# Redesigning a nanobody against a transposase C-terminal domain, step by step

The target is the transposase IS116/IS110/IS902 C-terminal domain-containing protein from Bacillota, and the binder is a nanobody.

Target sequence: MSKRGSPYLRKALFRAAFVASNTDPVFKAYYQKKRMEGKHHNVAIGAVARKLCYTIYAVLKNNVPYEVQAPLE

Starting binder sequence: QVQLVESGGGLVQAGGSLRLSCTASGRTFSIFYMAWFRQAPGKEREFLATVWWPDGDTYYMDSVKGRFTISRDKGKNTVYLQMDSLKPEDTAVYYCTAKLVSNLSRNYWGQGTQVTVSS

The predicted pose of the binder on its target:
Amino acid sequence: MSKRGSPYLRKALFRAAFVASNTDPVFKAYYQKKRMEGKHHNVAIGAVARKLCYTIYAVLKNNVPYEVQAPLE
Amino acid sequence: QVQLVESGGGLVQAGGSLRLSCTASGRTFSIFYMAWFRQAPGKEREFLATVWWPDGDTYYMDSVKGRFTISRDKGKNTVYLQMDSLKPEDTAVYYCTAKLVSNLSRNYWGQGTQVTVSS
């Protein structure tokens, strides 16, 4: 039995963190700062992934307004 | 659609203090974070500090750590930047931004507020 846990979830989280680190103005700056400090790419992306997951969970846990991003509201 | 309005900028002597505010209005459910950036003439926009909205955790760049304090009032959808020990090199247009969980692909930005620190 594999001890990898959920490789598909882990891959998806890493990909989301990579996208956020390249496109989100706050996570981009956070990632770049970590890299300038000498942290490895995977360590920097891991930090972004953890913050993304925790913060999304915290918002959803406490007050999730239903929202579908519609082109015309 | 969300609007951000910054206030509190102005002229101040070196060593002085200013408090910036930024209020989000409109469809503001599920704020993920609010943050402050600045842009001096001829320079790229610079990240300063963020507050993660649900738990109030903060993160600062080294250039402002110890001098600037970010805080939030969740009830007013308002983020603040207390700026102490201001220096002429802090002169810039200061921008707030917000990201909402309801649309993680987009940031909302204010128009900016000018801060000028004279020597």
């Amino acid at each position: 039995m594999s001890k990898r846990g959920s490789p598909y979830l882990r891959k998806a989280l890493f990909r989301a963190a990579f996208v956020a680190s390249n496109t989100d103005p706050v996570f981009k700056a956070y990632y770049q700062k970590k890299r300038m400090e000498g942290k490895h790419h995977n360590v920097a992306i891991g930090a972004v992934a953890r913050k993304l997951c925790y913060t999304i969970y915290a918002v959803l846990k406490n007050n999730v307004p239903y929202e579908v991003q519609a082109p015309l509201e | 659609q969300v609007q951000l309005v910054e206030s509190g900028g102005g002229l101040v002597q070196a060593g002085g203090s200013l408090r910036l505010s930024c209020t989000a209005s409109g469809r503001t459910f599920s704020i993920f974070y609010m943050a402050w950036f600045r842009q001096a003439p001829g320079k790229e926009r610079e990240f300063l500090a963020t507050v993660w909205w649900p738990d109030g955790d903060t993160y600062y760049m080294d250039s402002v750590k110890g001098r600037f304090t970010i805080s939030r009032d969740k009830g007013k959808n308002t983020v603040y930047l207390q700026m102490d020990s201001l220096k002429p090199e802090d002169t810039a247009v200061y921008y707030c931004t917000a990201k909402l969980v309801s649309n993680l692909s987009r940031n909302y930005w204010g128009q900016g507020t000018q801060v000028t620190v004279s020597s």

Every structure and every binding outcome below is a computed prediction, with no laboratory measurement behind it. Residues are numbered sequentially along each chain as shown.

## Step 1: K99Y + S102I

Both mutations sit in the binder's CDR3. In the incumbent, which for now is the starting design, K99 forms a salt bridge with the target's D24, while S102 has no steady contact with the target.

Next to the incumbent, the K99Y + S102I variant is predicted to bind the target worse, so the starting design stays.

Y99 still rests against D24, but I102 gains no steady contact. Nearby, N107 trades its contact with P25 for an H-bond to D24. A likely reason is charge: tyrosine is neutral and cannot replace lysine's salt bridge with an acid. The two mutations were not tested apart.

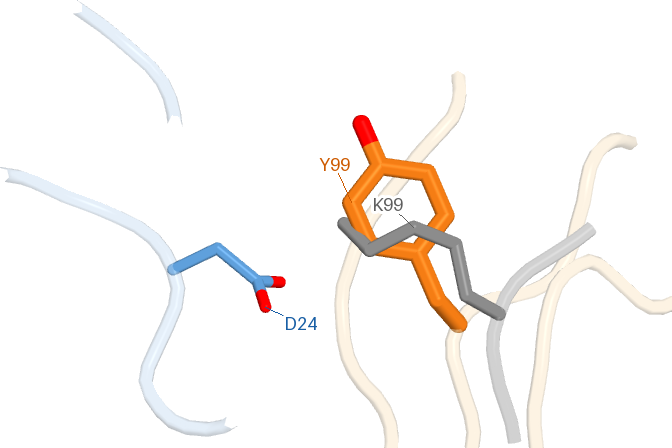
K99Y beside the target's D24, with the old side chain in gray, the new one in orange and the target's residues in blue. The close-ups each come from a single predicted structure, whose polar contacts are dashed; the text follows the consensus of the predictions, so the two can differ.

## Step 2: D55W

D55 lies in CDR2, where it makes only slight contact with the target's K51 and Y54.

Carrying D55W, the binder is predicted to be improved in binding relative to the incumbent. W55 is carried forward.

The new tryptophan lies against Y54 and A58. The gain probably comes from its large aromatic surface, which covers more of the target than the small, charged aspartate did.

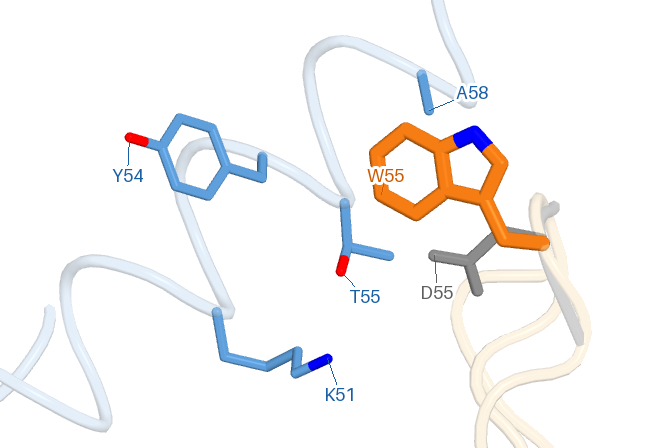
D55W with the target's K51, Y54, T55 and A58.

## Step 3: T50W + P54V + W55T + V101I

Three of these mutations are in CDR2 and V101I is in CDR3. In the incumbent, T50 touches the target's V26, P54 nestles among T55, A58 and V59, W55 covers Y54 and A58, and V101 meets V59 and L60.

Judged against the incumbent, this variant's predicted hold on the target is much looser, and the incumbent stays.

The whole binder settles into a shifted pose. W50 gains F27 and K51 alongside V26, and I101 reaches V59 and Y66. But V54 now touches only N62, T55 of the binder keeps only A58, and D57 loses its salt bridge with K51. The thinner contacts at 54 and 55 may contribute, though four simultaneous mutations leave the blame unassigned.

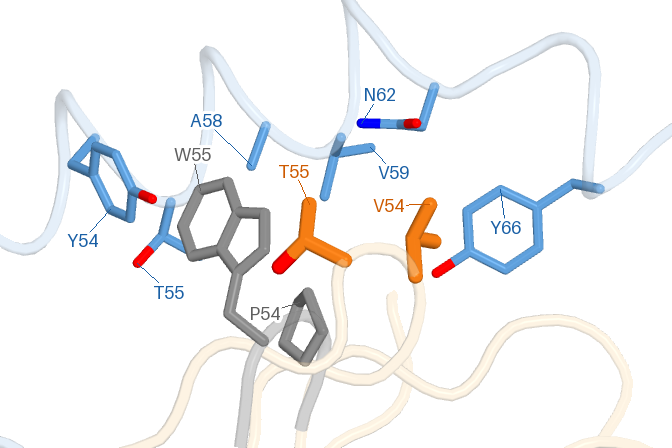
P54V and W55T with the target's Y54, T55, A58, V59, N62 and Y66.

## Step 4: P54Q + W55L

The same two neighbors in CDR2 change again. P54 contacts the target's T55, A58 and V59, and W55 contacts Y54 and A58.

With P54Q + W55L in place, binding to the target is predicted to be weaker than for the incumbent, which is kept.

Q54 holds on to A58 and V59 and adds an H-bond to N62, while L55 keeps A58 but loses Y54. Leucine is smaller than tryptophan and not aromatic, which may explain part of the loss. The share owed to Q54 is unknown.

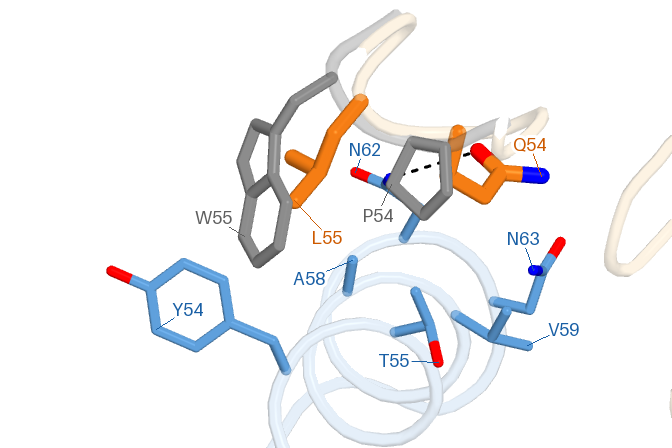
P54Q and W55L with the target's Y54, T55, A58, V59, N62 and N63.

## Step 5: W52Q

W52, also in CDR2, spreads over the target's V26, F27 and K51.

W52Q in the binder is likely to make a poorer binder than the incumbent, so W52 remains.

Q52 forms an H-bond to T55 but gives up all three of the tryptophan's contacts. Y33 picks up F27, which evidently does not compensate. The probable cause is the loss of a broad hydrophobic surface, for which one polar contact is a weak substitute here.

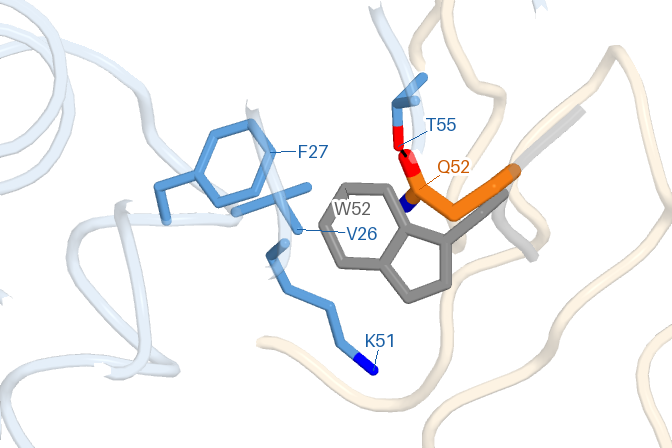
W52Q with the target's V26, F27, K51 and T55.

## Step 6: Y33H

Y33 is in CDR1. It forms an H-bond to the target's D24 and also lies against D24 and V26.

Next to the incumbent, the Y33H variant is predicted to bind the target worse, and Y33 stays.

H33 still touches V26 but no longer engages D24. Other contacts rearrange too: D62 loses its salt bridge with K33, and N107 and W109 both leave P25. Losing the polar link to D24 is a plausible reason, with the smaller histidine ring reaching less of the target.

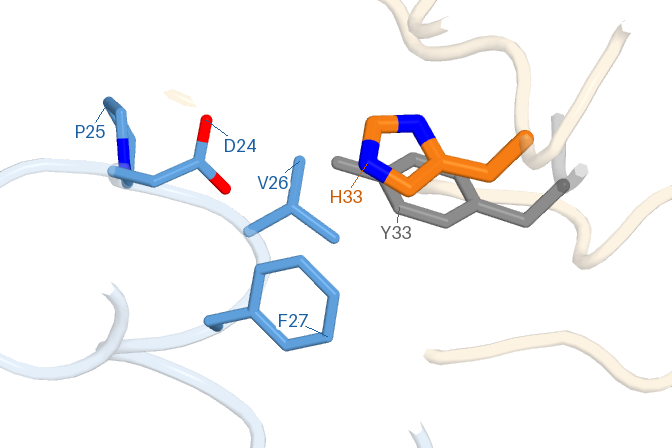
Y33H with the target's D24, P25, V26 and F27.

## Step 7: A35I

A35, at the end of CDR1, has only a slight contact with the target's V26.

Carrying A35I, the binder is predicted to be severely impaired in binding relative to the incumbent. A35 is kept.

I35 makes a fuller contact with V26, yet its neighbors pay for it: F37 loses V26, Y59 loses Y30, and D62 loses its salt bridge with K33. The bulkier side chain probably crowds a spot that suits a small one.

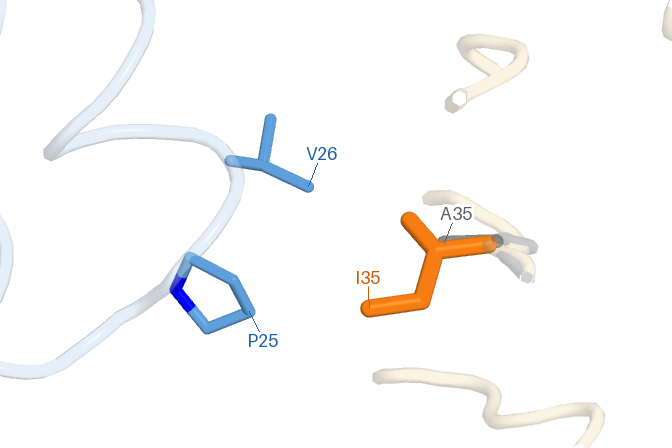
A35I with the target's P25 and V26, the old binder laid onto the new pose.

## Step 8: I31K + F32N

These neighbors are both in CDR1. I31 grazes the target's V59, whereas F32 sits among F27, L52, T55 and I56.

Judged against the incumbent, the I31K + F32N variant's predicted hold on the target is looser, and the incumbent stays.

N32 keeps F27 and T55, adding an H-bond to T55, but loses L52 and I56. K31 has only a slight contact with T55. The pose also shifts, costing P54 its contact with V59 and W55 its contact with A58. Replacing a large aromatic with a small polar residue among hydrophobic neighbors is the likelier problem, though I31K changes at the same time.

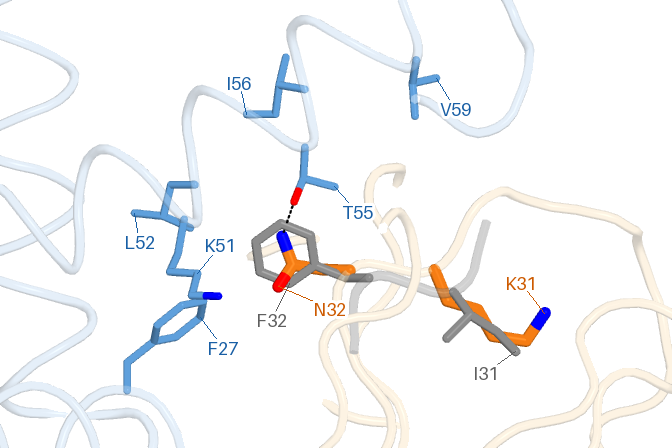
I31K and F32N with the target's F27, K51, L52, T55, I56 and V59.

## Step 9: F32S + P54G

F32 in CDR1 changes again, this time with P54 in CDR2. F32 meets the target's F27, L52, T55 and I56; P54 meets T55, A58 and V59.

With F32S + P54G in place, binding to the target is predicted to be weaker than for the incumbent, which holds its place.

S32 is left with a slight contact with T55, and G54 has no steady contact at all. The pose shifts and W55 loses A58. Both replacements are much smaller, so the likely reason is lost hydrophobic contact, with no way to divide it between them.

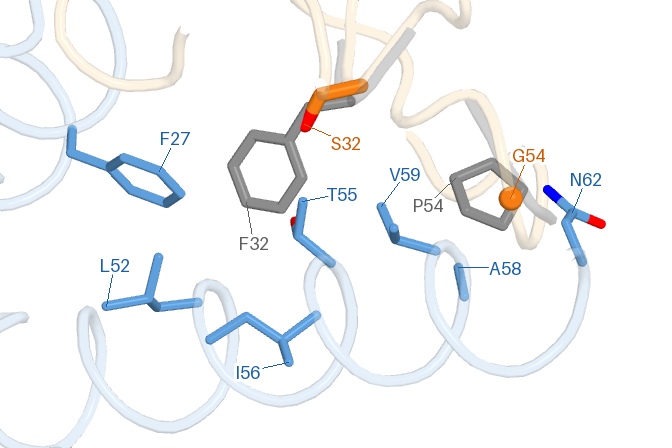
F32S and P54G with the target's F27, L52, T55, I56, A58, V59 and N62.

## Step 10: N107D

N107, in CDR3, rests against the target's P25.

N107D in the binder is likely to make a poorer binder than the incumbent, so N107 remains.

D107 still touches P25, but its negative charge now lies close to the target's D24. Repulsion between the two acids is the probable reason, since little else changes.

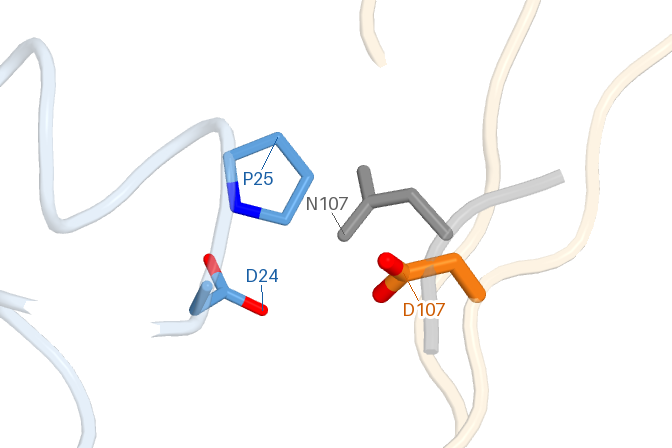
N107D with the target's D24 and P25.

## Step 11: Y33R + Y59Q

Y33 in CDR1 forms an H-bond to the target's D24 and touches V26. Y59 in CDR2 lies against Y30 and K33.

Next to the incumbent, the Y33R + Y59Q variant is predicted to bind the target better. Both R33 and Q59 are carried forward.

R33 forms a salt bridge with D24 and keeps V26. Q59 keeps Y30 and forms an H-bond to the backbone of V26. This comes despite losses elsewhere: D62 parts from K33, and N107 and W109 part from P25. Arginine's positive charge suits the acidic D24, which may help, but the pair cannot be separated here.

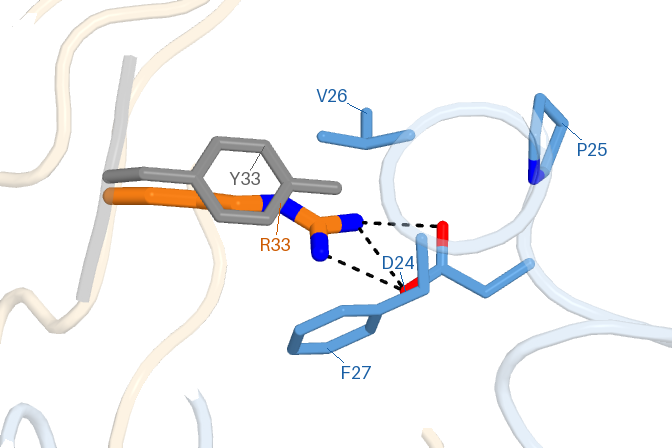
Y33R with the target's D24, P25, V26 and F27.

## Step 12: W52Q

The mutation from step 5 returns, now beside R33 and Q59. W52 again covers the target's V26, F27 and K51.

Carrying W52Q, the binder is predicted to be impaired in binding relative to the incumbent, and W52 stays.

Q52 keeps K51 and forms an H-bond to T55, but V26 and F27 are uncovered. D57 loses its salt bridge with K51, and Q59 its H-bond to V26. As before, lost hydrophobic surface is the likely reason.

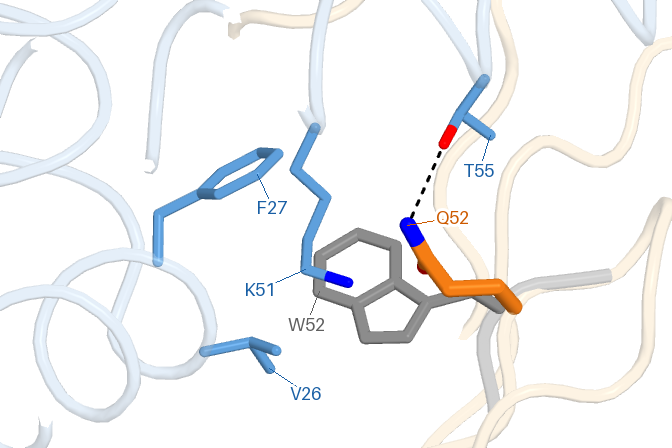
W52Q, in the newer background, with the target's V26, F27, K51 and T55.

## Step 13: Q59M

Q59 in CDR2 forms an H-bond to the backbone of the target's V26 and lies against Y30.

Judged against the incumbent, the Q59M variant's predicted hold on the target is looser. Q59 stays.

M59 touches A29, Y30 and K33, so it gains local contacts. However, the pose shifts: F32 loses L52 and I56, and P54 loses T55. Methionine also cannot replace the side chain's H-bond to V26, which may add to the cost.

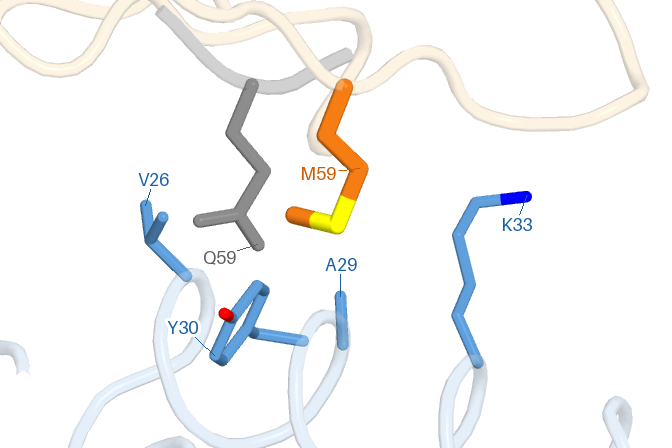
Q59M with the target's V26, A29, Y30 and K33.

## Step 14: R33Y + W52Q + W55G + Q59W

One mutation is in CDR1 and three are in CDR2. R33 has its salt bridge with the target's D24 and touches V26; W52 covers V26, F27 and K51; W55 covers Y54 and A58; Q59 touches Y30 and forms an H-bond to the backbone of V26.

With these four mutations in place, binding to the target is predicted to be stronger than for the incumbent. All four are carried forward.

Y33 regains its H-bond to D24 and touches V26 and F27. Q52 forms an H-bond to T55, while G55 makes only slight contact. W59 spreads across V26, F27, Y30 and K51, and so takes over the surface W52 used to cover. That may be why Q52 is tolerated now, although the individual contributions remain tangled.

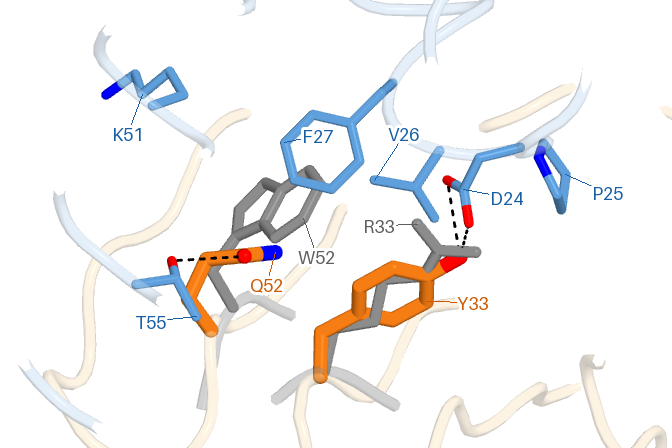
R33Y and W52Q with the target's D24, P25, V26, F27, K51 and T55.

## Step 15: W59Q

This mutation reverses one change from the previous step. W59 touches the target's V26, F27, Y30 and K51.

W59Q in the binder is likely to make a far poorer binder than the incumbent, so W59 stays.

Q59 keeps only Y30. With Q52 alongside, no tryptophan is left to cover V26 and F27, and that loss of aromatic surface is the probable reason. This single mutation shows that W59 matters greatly in this background.

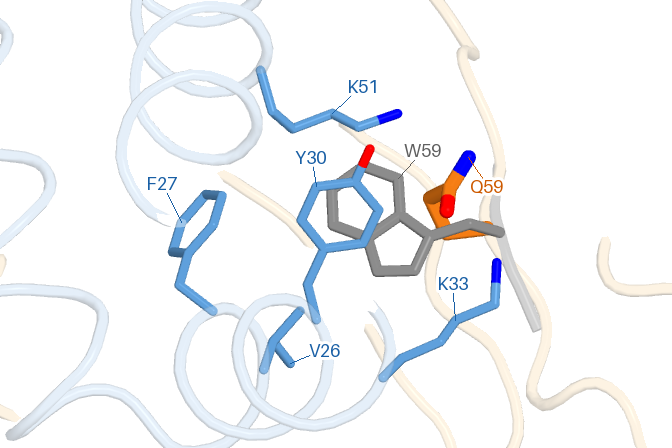
W59Q with the target's V26, F27, Y30, K33 and K51.

## Step 16: F29Y + S30V + T50G + G55R

F29 and S30 in CDR1 have no steady contact with the target. In CDR2, T50 touches V26, and G55 is only slightly in contact with Y54 and A58.

Next to the incumbent, this variant is predicted to bind the target far worse, and the incumbent stays.

Y29 and V30 still lack steady contacts, and R55 touches A58. G50 loses V26, D57 loses its salt bridge with K51, and W59 loses F27. Glycine has no side chain to replace threonine's contact, which may contribute, but none of the four can be singled out.

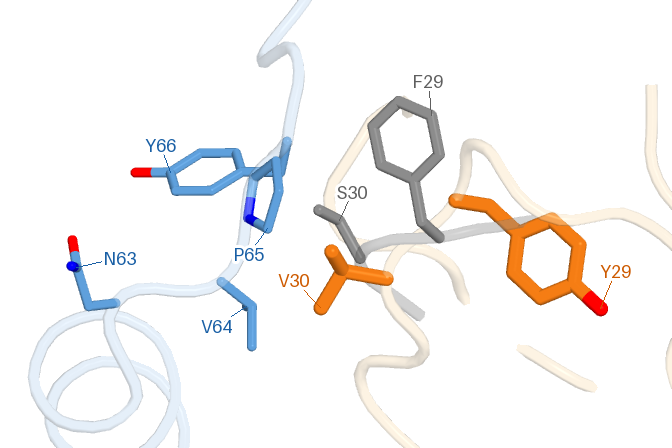
F29Y and S30V with the target's N63, V64, P65 and Y66.

## The final design

The best design is the one from step 14, predicted to bind far better than the starting design. It differs from the start by W52Q, D55G and Y59W; position 33 is back to its original tyrosine.

Final binder sequence: QVQLVESGGGLVQAGGSLRLSCTASGRTFSIFYMAWFRQAPGKEREFLATVQWPGGDTWYMDSVKGRFTISRDKGKNTVYLQMDSLKPEDTAVYYCTAKLVSNLSRNYWGQGTQVTVSS

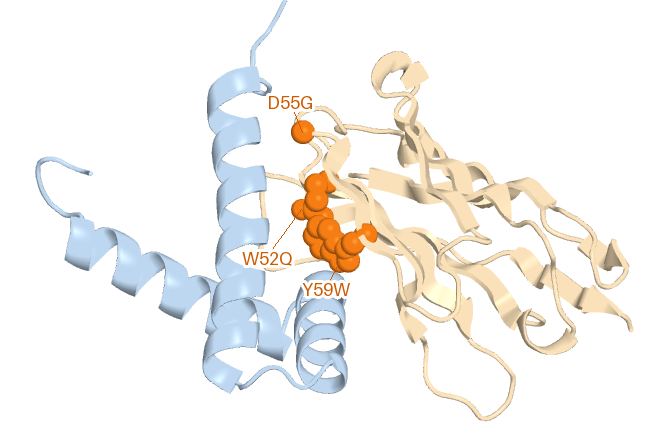
The whole final complex, with the target in pale blue, the binder in pale orange and the side chains that differ from the start as orange spheres.

## What this target wants from a binder

The predictions favor a broad aromatic side chain over the hydrophobic patch around the target's V26 and F27, next to K51. Either W52 or W59 can supply it. Removing W52 without W59 present hurts twice, and removing W59 once Q52 is in place hurts badly. At position 59, bulk alone is not enough, as methionine shows.

F32 appears to serve the patch formed by L52, T55, I56 and V59. Small polar replacements do poorly there, though always alongside another mutation. P54 likewise looks worth keeping against T55, A58 and V59, with the same caveat. Position 55 depends on its surroundings: tryptophan improves on aspartate early, yet glycine sits in the best design.

Around the acidic D24, the predictions favor side chains that can bond with it. Tyrosine and arginine at 33 both appear in improved designs, histidine does not, and K99 seems best left alone. A negative charge at 107 is to be avoided. D57 pairs suitably with K51, and its salt bridge is missing from several weakened variants; the one between D62 and K33 seems less critical, since a better design lacks it.

Finally, position 35 calls for a small residue. Extra bulk there gains a contact with V26 but disturbs its neighbors, a reminder to judge a mutation by the whole interface.